The target is a bacterial head-tail adaptor protein.

Target sequence: MPAFSGALDLLFADPNLAQEAWHRDSEGQFTRIRIIMRRNDDVTTFGAARLVSETLRFDVRVSELPAPRPDEQILLGEETFLIQGEPIRDRERLIWTIEAAPA

Starting binder sequence: QKERRRKYQALLEKLRAQVDEFEAEFGDSDDDTAEQLEKLFSYLEDGMDKTDDTGTPSETVIKAMRIVMEFADEALEEAQ

Predicted structure:
Amino acid sequence: MPAFSGALDLLFADPNLAQEAWHRDSEGQFTRIRIIMRRNDDVTTFGAARLVSETLRFDVRVSELPAPRPDEQILLGEETFLIQGEPIRDRERLIWTIEAAPA
Amino acid sequence: QKERRRKYQALLEKLRAQVDEFEAEFGDSDDDTAEQLEKLFSYLEDGMDKTDDTGTPSETVIKAMRIVMEFADEALEEAQ
């Protein structure tokens, strides 16, 4: 039994930790979601290479967004982002981690 | 609400120690528990930083902390 789901629901409901966003699928259907922004700052992973583009990483519960796909839109406030590459789902299948770039 | 913030910091430090202990003993197991605990810890750590200058995490984040600590205790017991 995944003991994590109760804690995740509380964390994603917190107004300081998570924020409201919208997902728009390829057919134009909107879904309200809550996201937690993540930082991807691992200098060892990049070595001497510099970042060439600014991408955002965020987490969203699978229960809210079962099937995100590349190139779909994420709307956050007045900003629009495009999902870059395949969303990554954790092994427990509770969380998508999504990278997106400004549209 | 400084006292609530200090209590949360103490819980977060205790949880860090639990996660470190689990990773030291079982970090290479085929069970993803260590990765899950680390992810939940990072959310709880963000909860400390995502408050105003009075630094008081919300009740929902505190409830989540307690659930995660109970899970970490249970996971350590099952791994023995």

All structures and outcomes here were computed, and none was confirmed by experiment.

The first step was D46->L, in the binder's second helix. Given this mutation, the variant was expected to bind about as well as the starting design. The aspartate had formed a salt bridge with the target's R38, whereas leucine packed against the target's L17. The new hydrophobic contact may have offset the lost charge pair. The starting sequence remained the working design.

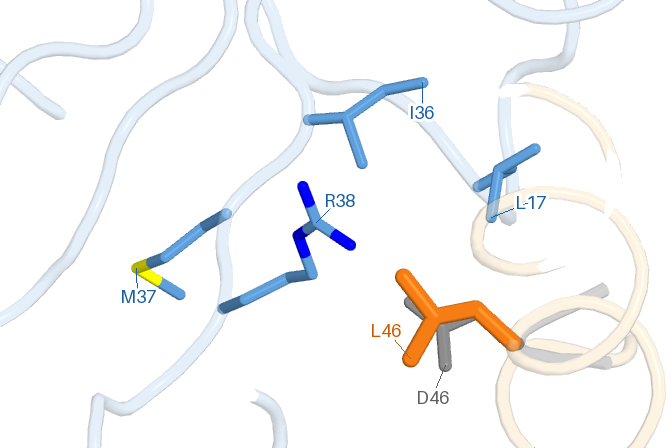
D46->L beside the target's L17, I36, M37 and R38, with the old side chain gray, the new one orange and target residues blue. Dashes in these pictures mark polar contacts in a single prediction; some don't hold up in repeat predictions, and the text doesn't count them.

The L40->F variant, also altered in helix 2, was predicted to be a far weaker binder than the working design and was discarded. Leucine had rested on the target's F4 and L8, but phenylalanine met A7 and L11 instead, and the binder's A64 lost its contact with that L11. The larger ring probably fitted poorly and displaced its neighbors.

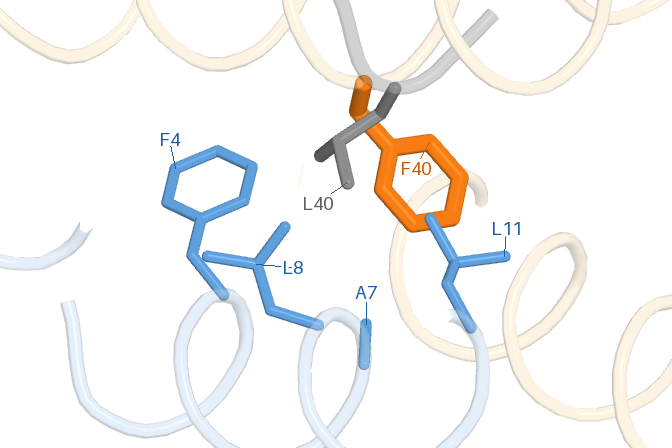
L40->F with the target's F4, A7, L8 and L11.

In helix 3, V61->I seemed to do nothing for predicted binding. Isoleucine kept the valine's contact with the target's D14 and also reached its L17. There was evidently room for another methylene group, but the added contact brought no clear benefit, and valine stayed.

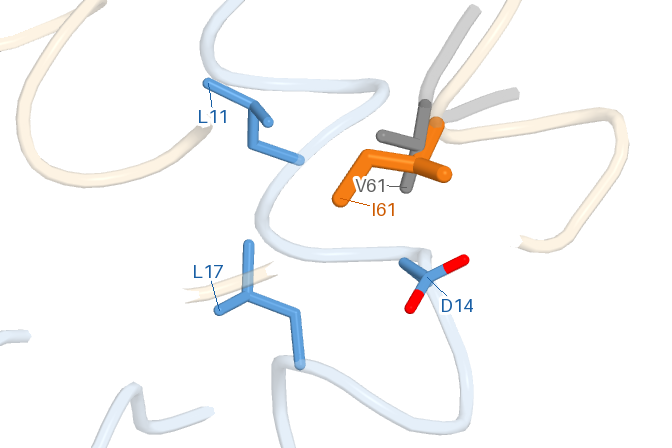
V61->I with the target's L11, D14 and L17.

The next step combined L37->F and L44->N in helix 2. This variant was expected to fall far short of the working design and was dropped. The leucines had only grazed the target, L37 at F4 and L44 at L11, yet without them no reliable binding arrangement emerged. They may have supported the binder's own helical packing, although the harm could not be assigned to either mutation alone.

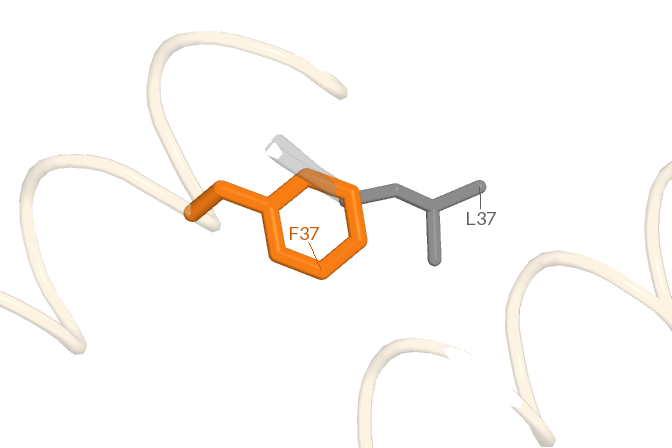
L37->F, with the variant superimposed on the earlier design's pose and no target residue near enough to be drawn.

The S42->G variant was predicted to be roughly equivalent to the working design and was not adopted. This helix 2 serine had just brushed the target's R38, and glycine made no consistent contact. Elsewhere, the binder's K39 gained a salt bridge with the target's D90. The serine side chain appeared to contribute little.

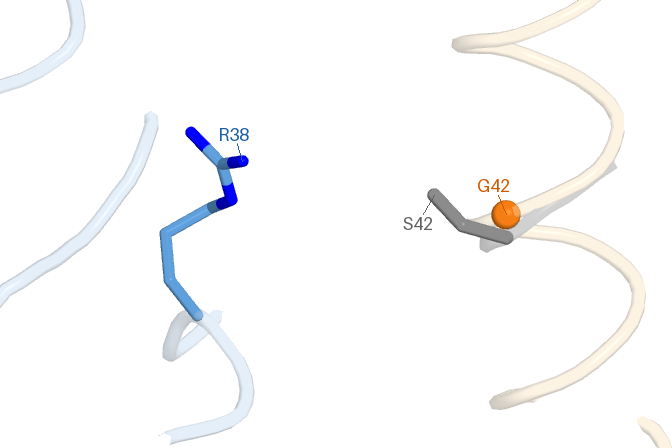
S42->G with the target's R38.

L44->E, made alone, hurt predicted binding severely and was rejected. The leucine's light contact with the target's L11 gave way to a complex that could not be modelled with confidence. Burying a carboxylate among nonpolar side chains is costly, which may explain why so small a contact seemed to matter so much.

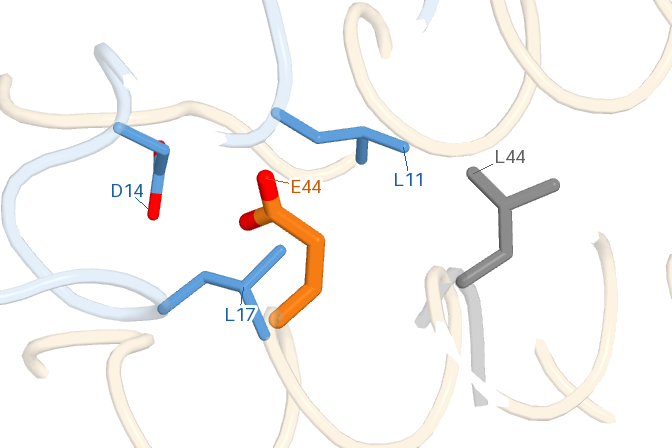
L44->E, superimposed on the earlier design's pose, with the target's L11, D14 and L17.

Given L37->T, the variant was expected to bind less well than the working design, so leucine was retained. Both residues made only marginal contact with the target's F4, leaving the decline unexplained by the interface. Threonine, being polar and branched at its beta carbon, may have supported the helix less well.

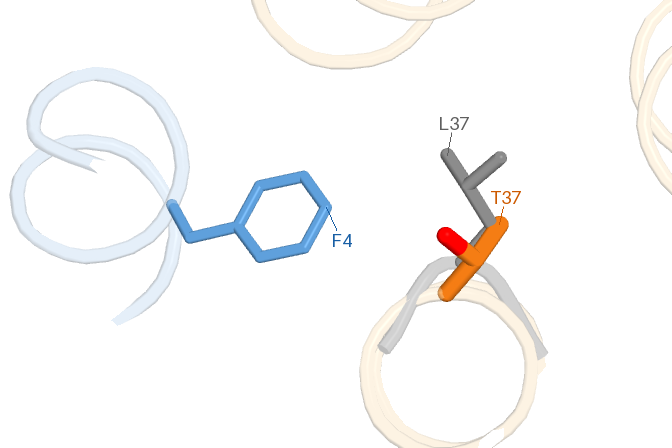
L37->T with the target's F4.

The Y43->I variant was predicted to be a much weaker binder and was set aside. From helix 2, the tyrosine had packed against the target's L8, L11, F12, I36, R38 and D59, and had hydrogen-bonded to D59. With isoleucine, no dependable pose was found. A shorter aliphatic side chain presumably could neither fill this site nor satisfy its polar partner.

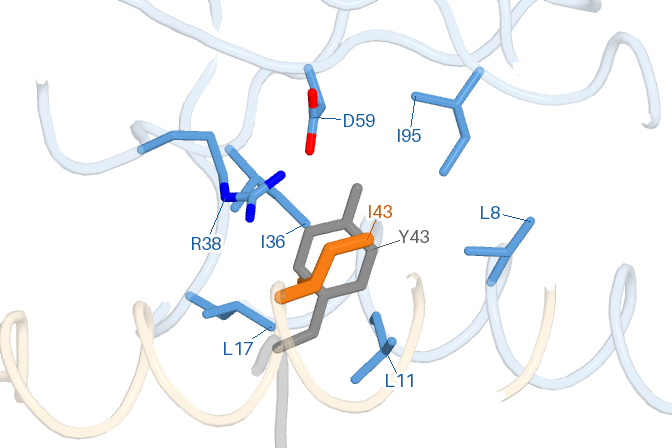
Y43->I with the target's L8, L11, L17, I36, R38, D59 and I95.

L44->R did great harm to predicted binding and was not kept. As with glutamate, replacing the leucine beside the target's L11 left the binder's placement uncertain. Since both charges had this effect, the position probably needed a nonpolar side chain.

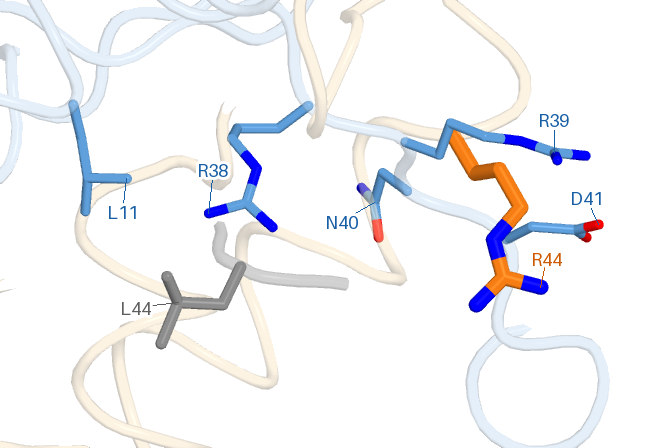
L44->R, superimposed on the earlier design's pose, with the target's L11, R38, R39, N40 and D41.

With A64->E in helix 3, the variant was expected to match the working design, more or less. Alanine had touched the target's A7, L10 and L11. Glutamate kept the latter two but approached the like-charged D14, which lost its contacts with the binder's S58 and V61. A new salt bridge from the binder's D31 to the target's R91 may have helped compensate. Alanine stayed.

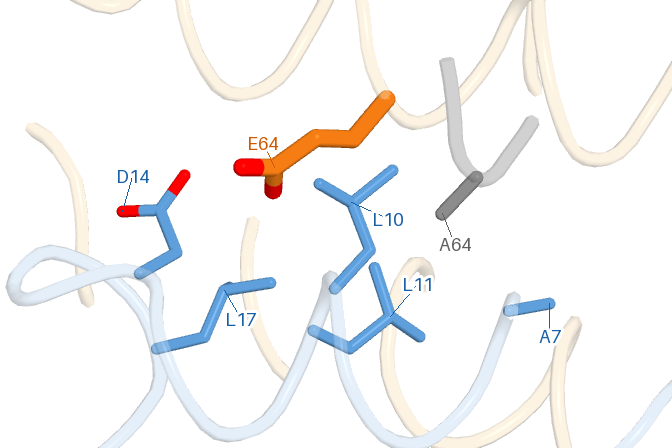
A64->E with the target's A7, L10, L11, D14 and L17.

The variant carrying L37->P in helix 2 and I67->F in helix 3 was predicted to be a far weaker binder and was abandoned. Both positions gained contact: proline packed on the target's F4, and phenylalanine lay against its G6 and A7, where isoleucine had only skimmed A3, A7 and L10. However, the binder's D32 lost its salt bridge with the target's R91. Proline lacks the amide hydrogen needed within a helix and was a plausible cause, but the two effects were not separated.

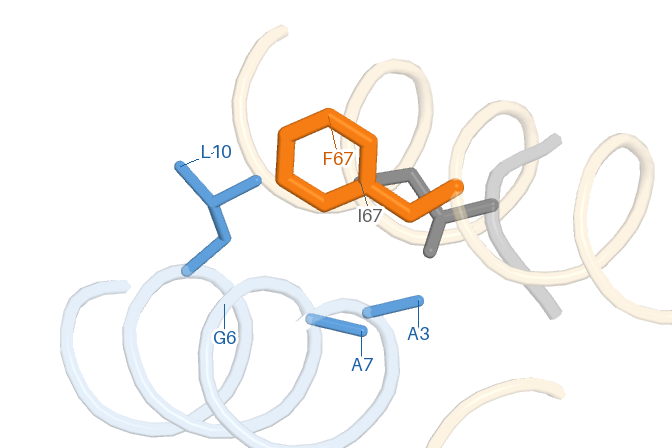
I67->F with the target's A3, G6, A7 and L10.

K39->R, in helix 2 of the binder, improved predicted binding. Lysine had lain loosely against the target's R38, I95 and T97. Arginine formed salt bridges with the target's D59 and D90 and packed on I95. The charge was unchanged, so the gain probably came from the reach of the broad guanidinium group and its several hydrogen-bond donors. This variant became the working design.

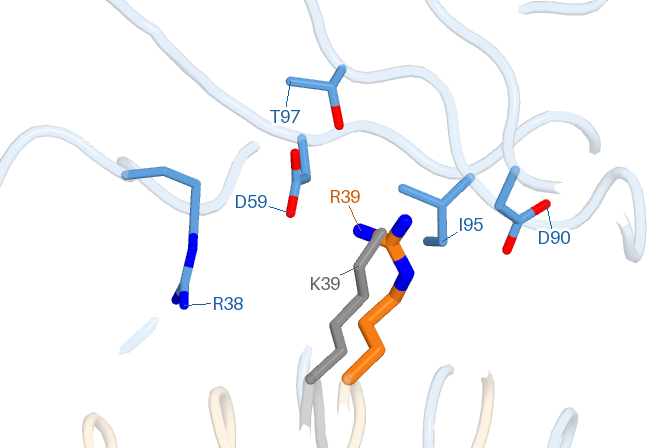
K39->R with the target's R38, D59, D90, I95 and T97.

Given K50->R, in the loop after helix 2, the variant was expected to surpass this new working design. Lysine had packed on the target's N16. Arginine packed on the target's L17 and hydrogen-bonded to the backbone of L17 and M37. These bonds apparently outweighed its proximity to the target's positively charged R39. The mutation was carried forward alongside K39->R.

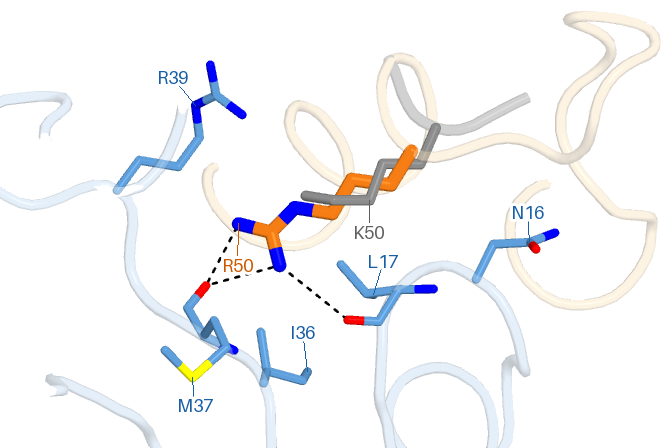
K50->R with the target's N16, L17, I36, M37 and R39.

The variant adding T33->S and Q36->M, both in helix 2, was predicted to be a stronger binder than the working design. Threonine had scarcely met the target's F4, whereas serine packed on it and hydrogen-bonded to E92 through both backbone and side chain. Methionine gave up the glutamine's hydrogen bond to the target's D90, but kept the contacts with F4 and E92 and added packing on D90 and L94. A flexible nonpolar chain plausibly suited the surface around F4 and L94, though neither mutation could be credited alone. The binder's R39 also gained a hydrogen bond to the target's T97, while its R50 lost the one to L17. Both mutations entered the working design.

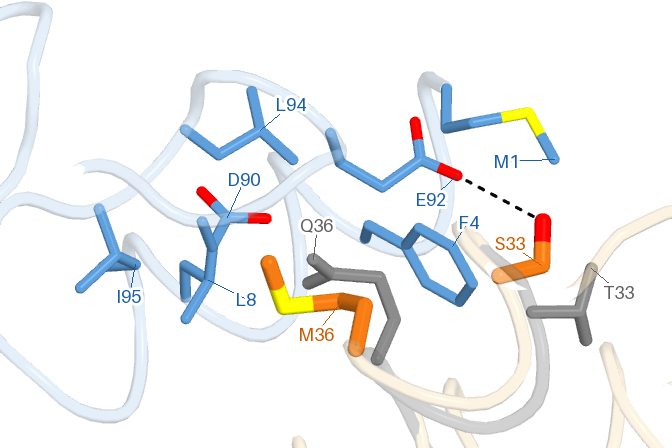
T33->S and Q36->M with the target's M1, F4, L8, D90, E92, L94 and I95.

L40->I hurt predicted binding and was rejected. Isoleucine touched the same target residues as leucine, F4 and L8, but the binder's D31 and D32 both lost salt bridges with the target's R91. Together with the phenylalanine result, this suggested that leucine's particular shape helped seat the helix.

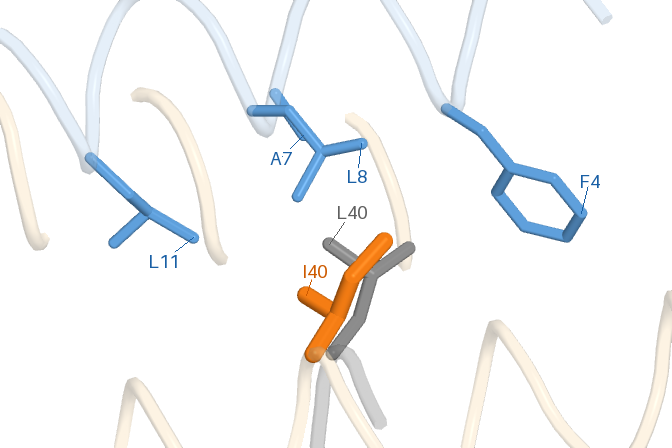
L40->I with the target's F4, A7, L8 and L11.

Given Y43->F, the variant was expected to fall short of the working design, and tyrosine was kept. The ring still packed on the target's L8, L11, I36 and D59, but the hydrogen bond to D59 and the contact with F12 disappeared. Unlike isoleucine, phenylalanine preserved a pose, suggesting that the ring supplied the basic fit and the hydroxyl strengthened it.

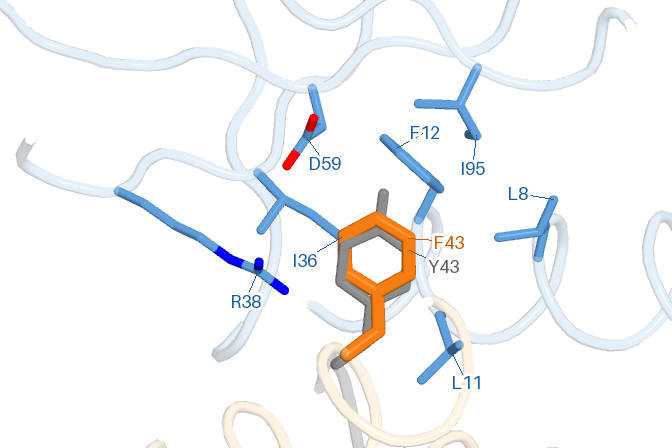
Y43->F with the target's L8, L11, F12, I36, R38, D59 and I95.

The variant combining L44->F and R50->M was predicted to be a weaker binder and was not adopted. Phenylalanine packed more fully on the target's L11 than leucine had. Methionine only brushed the target's N16, losing the arginine's packing on L17 and hydrogen bond to the M37 backbone. That loss was a plausible cause, but the added bulk at position 44 could also have contributed.

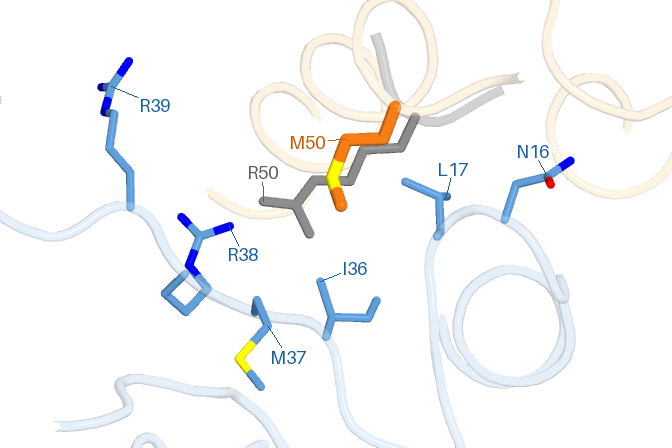
R50->M with the target's N16, L17, I36, M37, R38 and R39.

The best design overall therefore carried T33->S, Q36->M, K39->R and K50->R. It was predicted to bind far better than the starting design, with a confidently modelled interface.

Final binder sequence: QKERRRKYQALLEKLRAQVDEFEAEFGDSDDDSAEMLERLFSYLEDGMDRTDDTGTPSETVIKAMRIVMEFADEALEEAQ

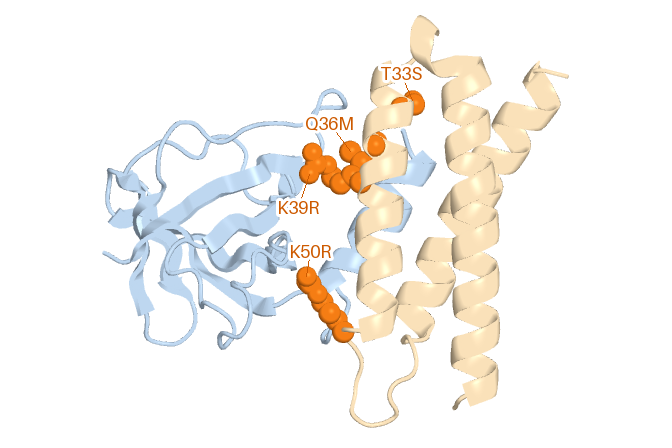
The final complex, with the target pale blue, the binder pale orange and the side chains that differ from the start as orange spheres.

For this target, the predictions favored a well-fitted hydrophobic center. The binder's Y43 carried much of it, with a ring against the target's L8, L11, F12 and I36 and a hydroxyl for D59. Leucine suited binder position 40, over the target's F4 and L8, and leucines were best retained at 37 and 44 despite their modest contacts. From helix 3, the binder's A64, I67 and F71 covered the target's N-terminal helix.

Around this center, the predictions favored arginine at binder position 39, reaching the target's D59, I95 and T97, and at position 50, reaching its L17 and the M37 backbone. Serine at 33 and methionine at 36 were favored as a pair near the target's F4 and E92. The binder's acidic D31 and D32 complemented the target's R91, while positions 42, 46, 61 and 64 each tolerated the one substitution tried.

The predictions argued against a charge at binder position 44, phenylalanine or isoleucine at 40, threonine at 37, and loss of either the ring or the hydroxyl at 43. Added contacts were not enough in themselves: the favored designs gained polar partners around the edge while preserving the fit at the center.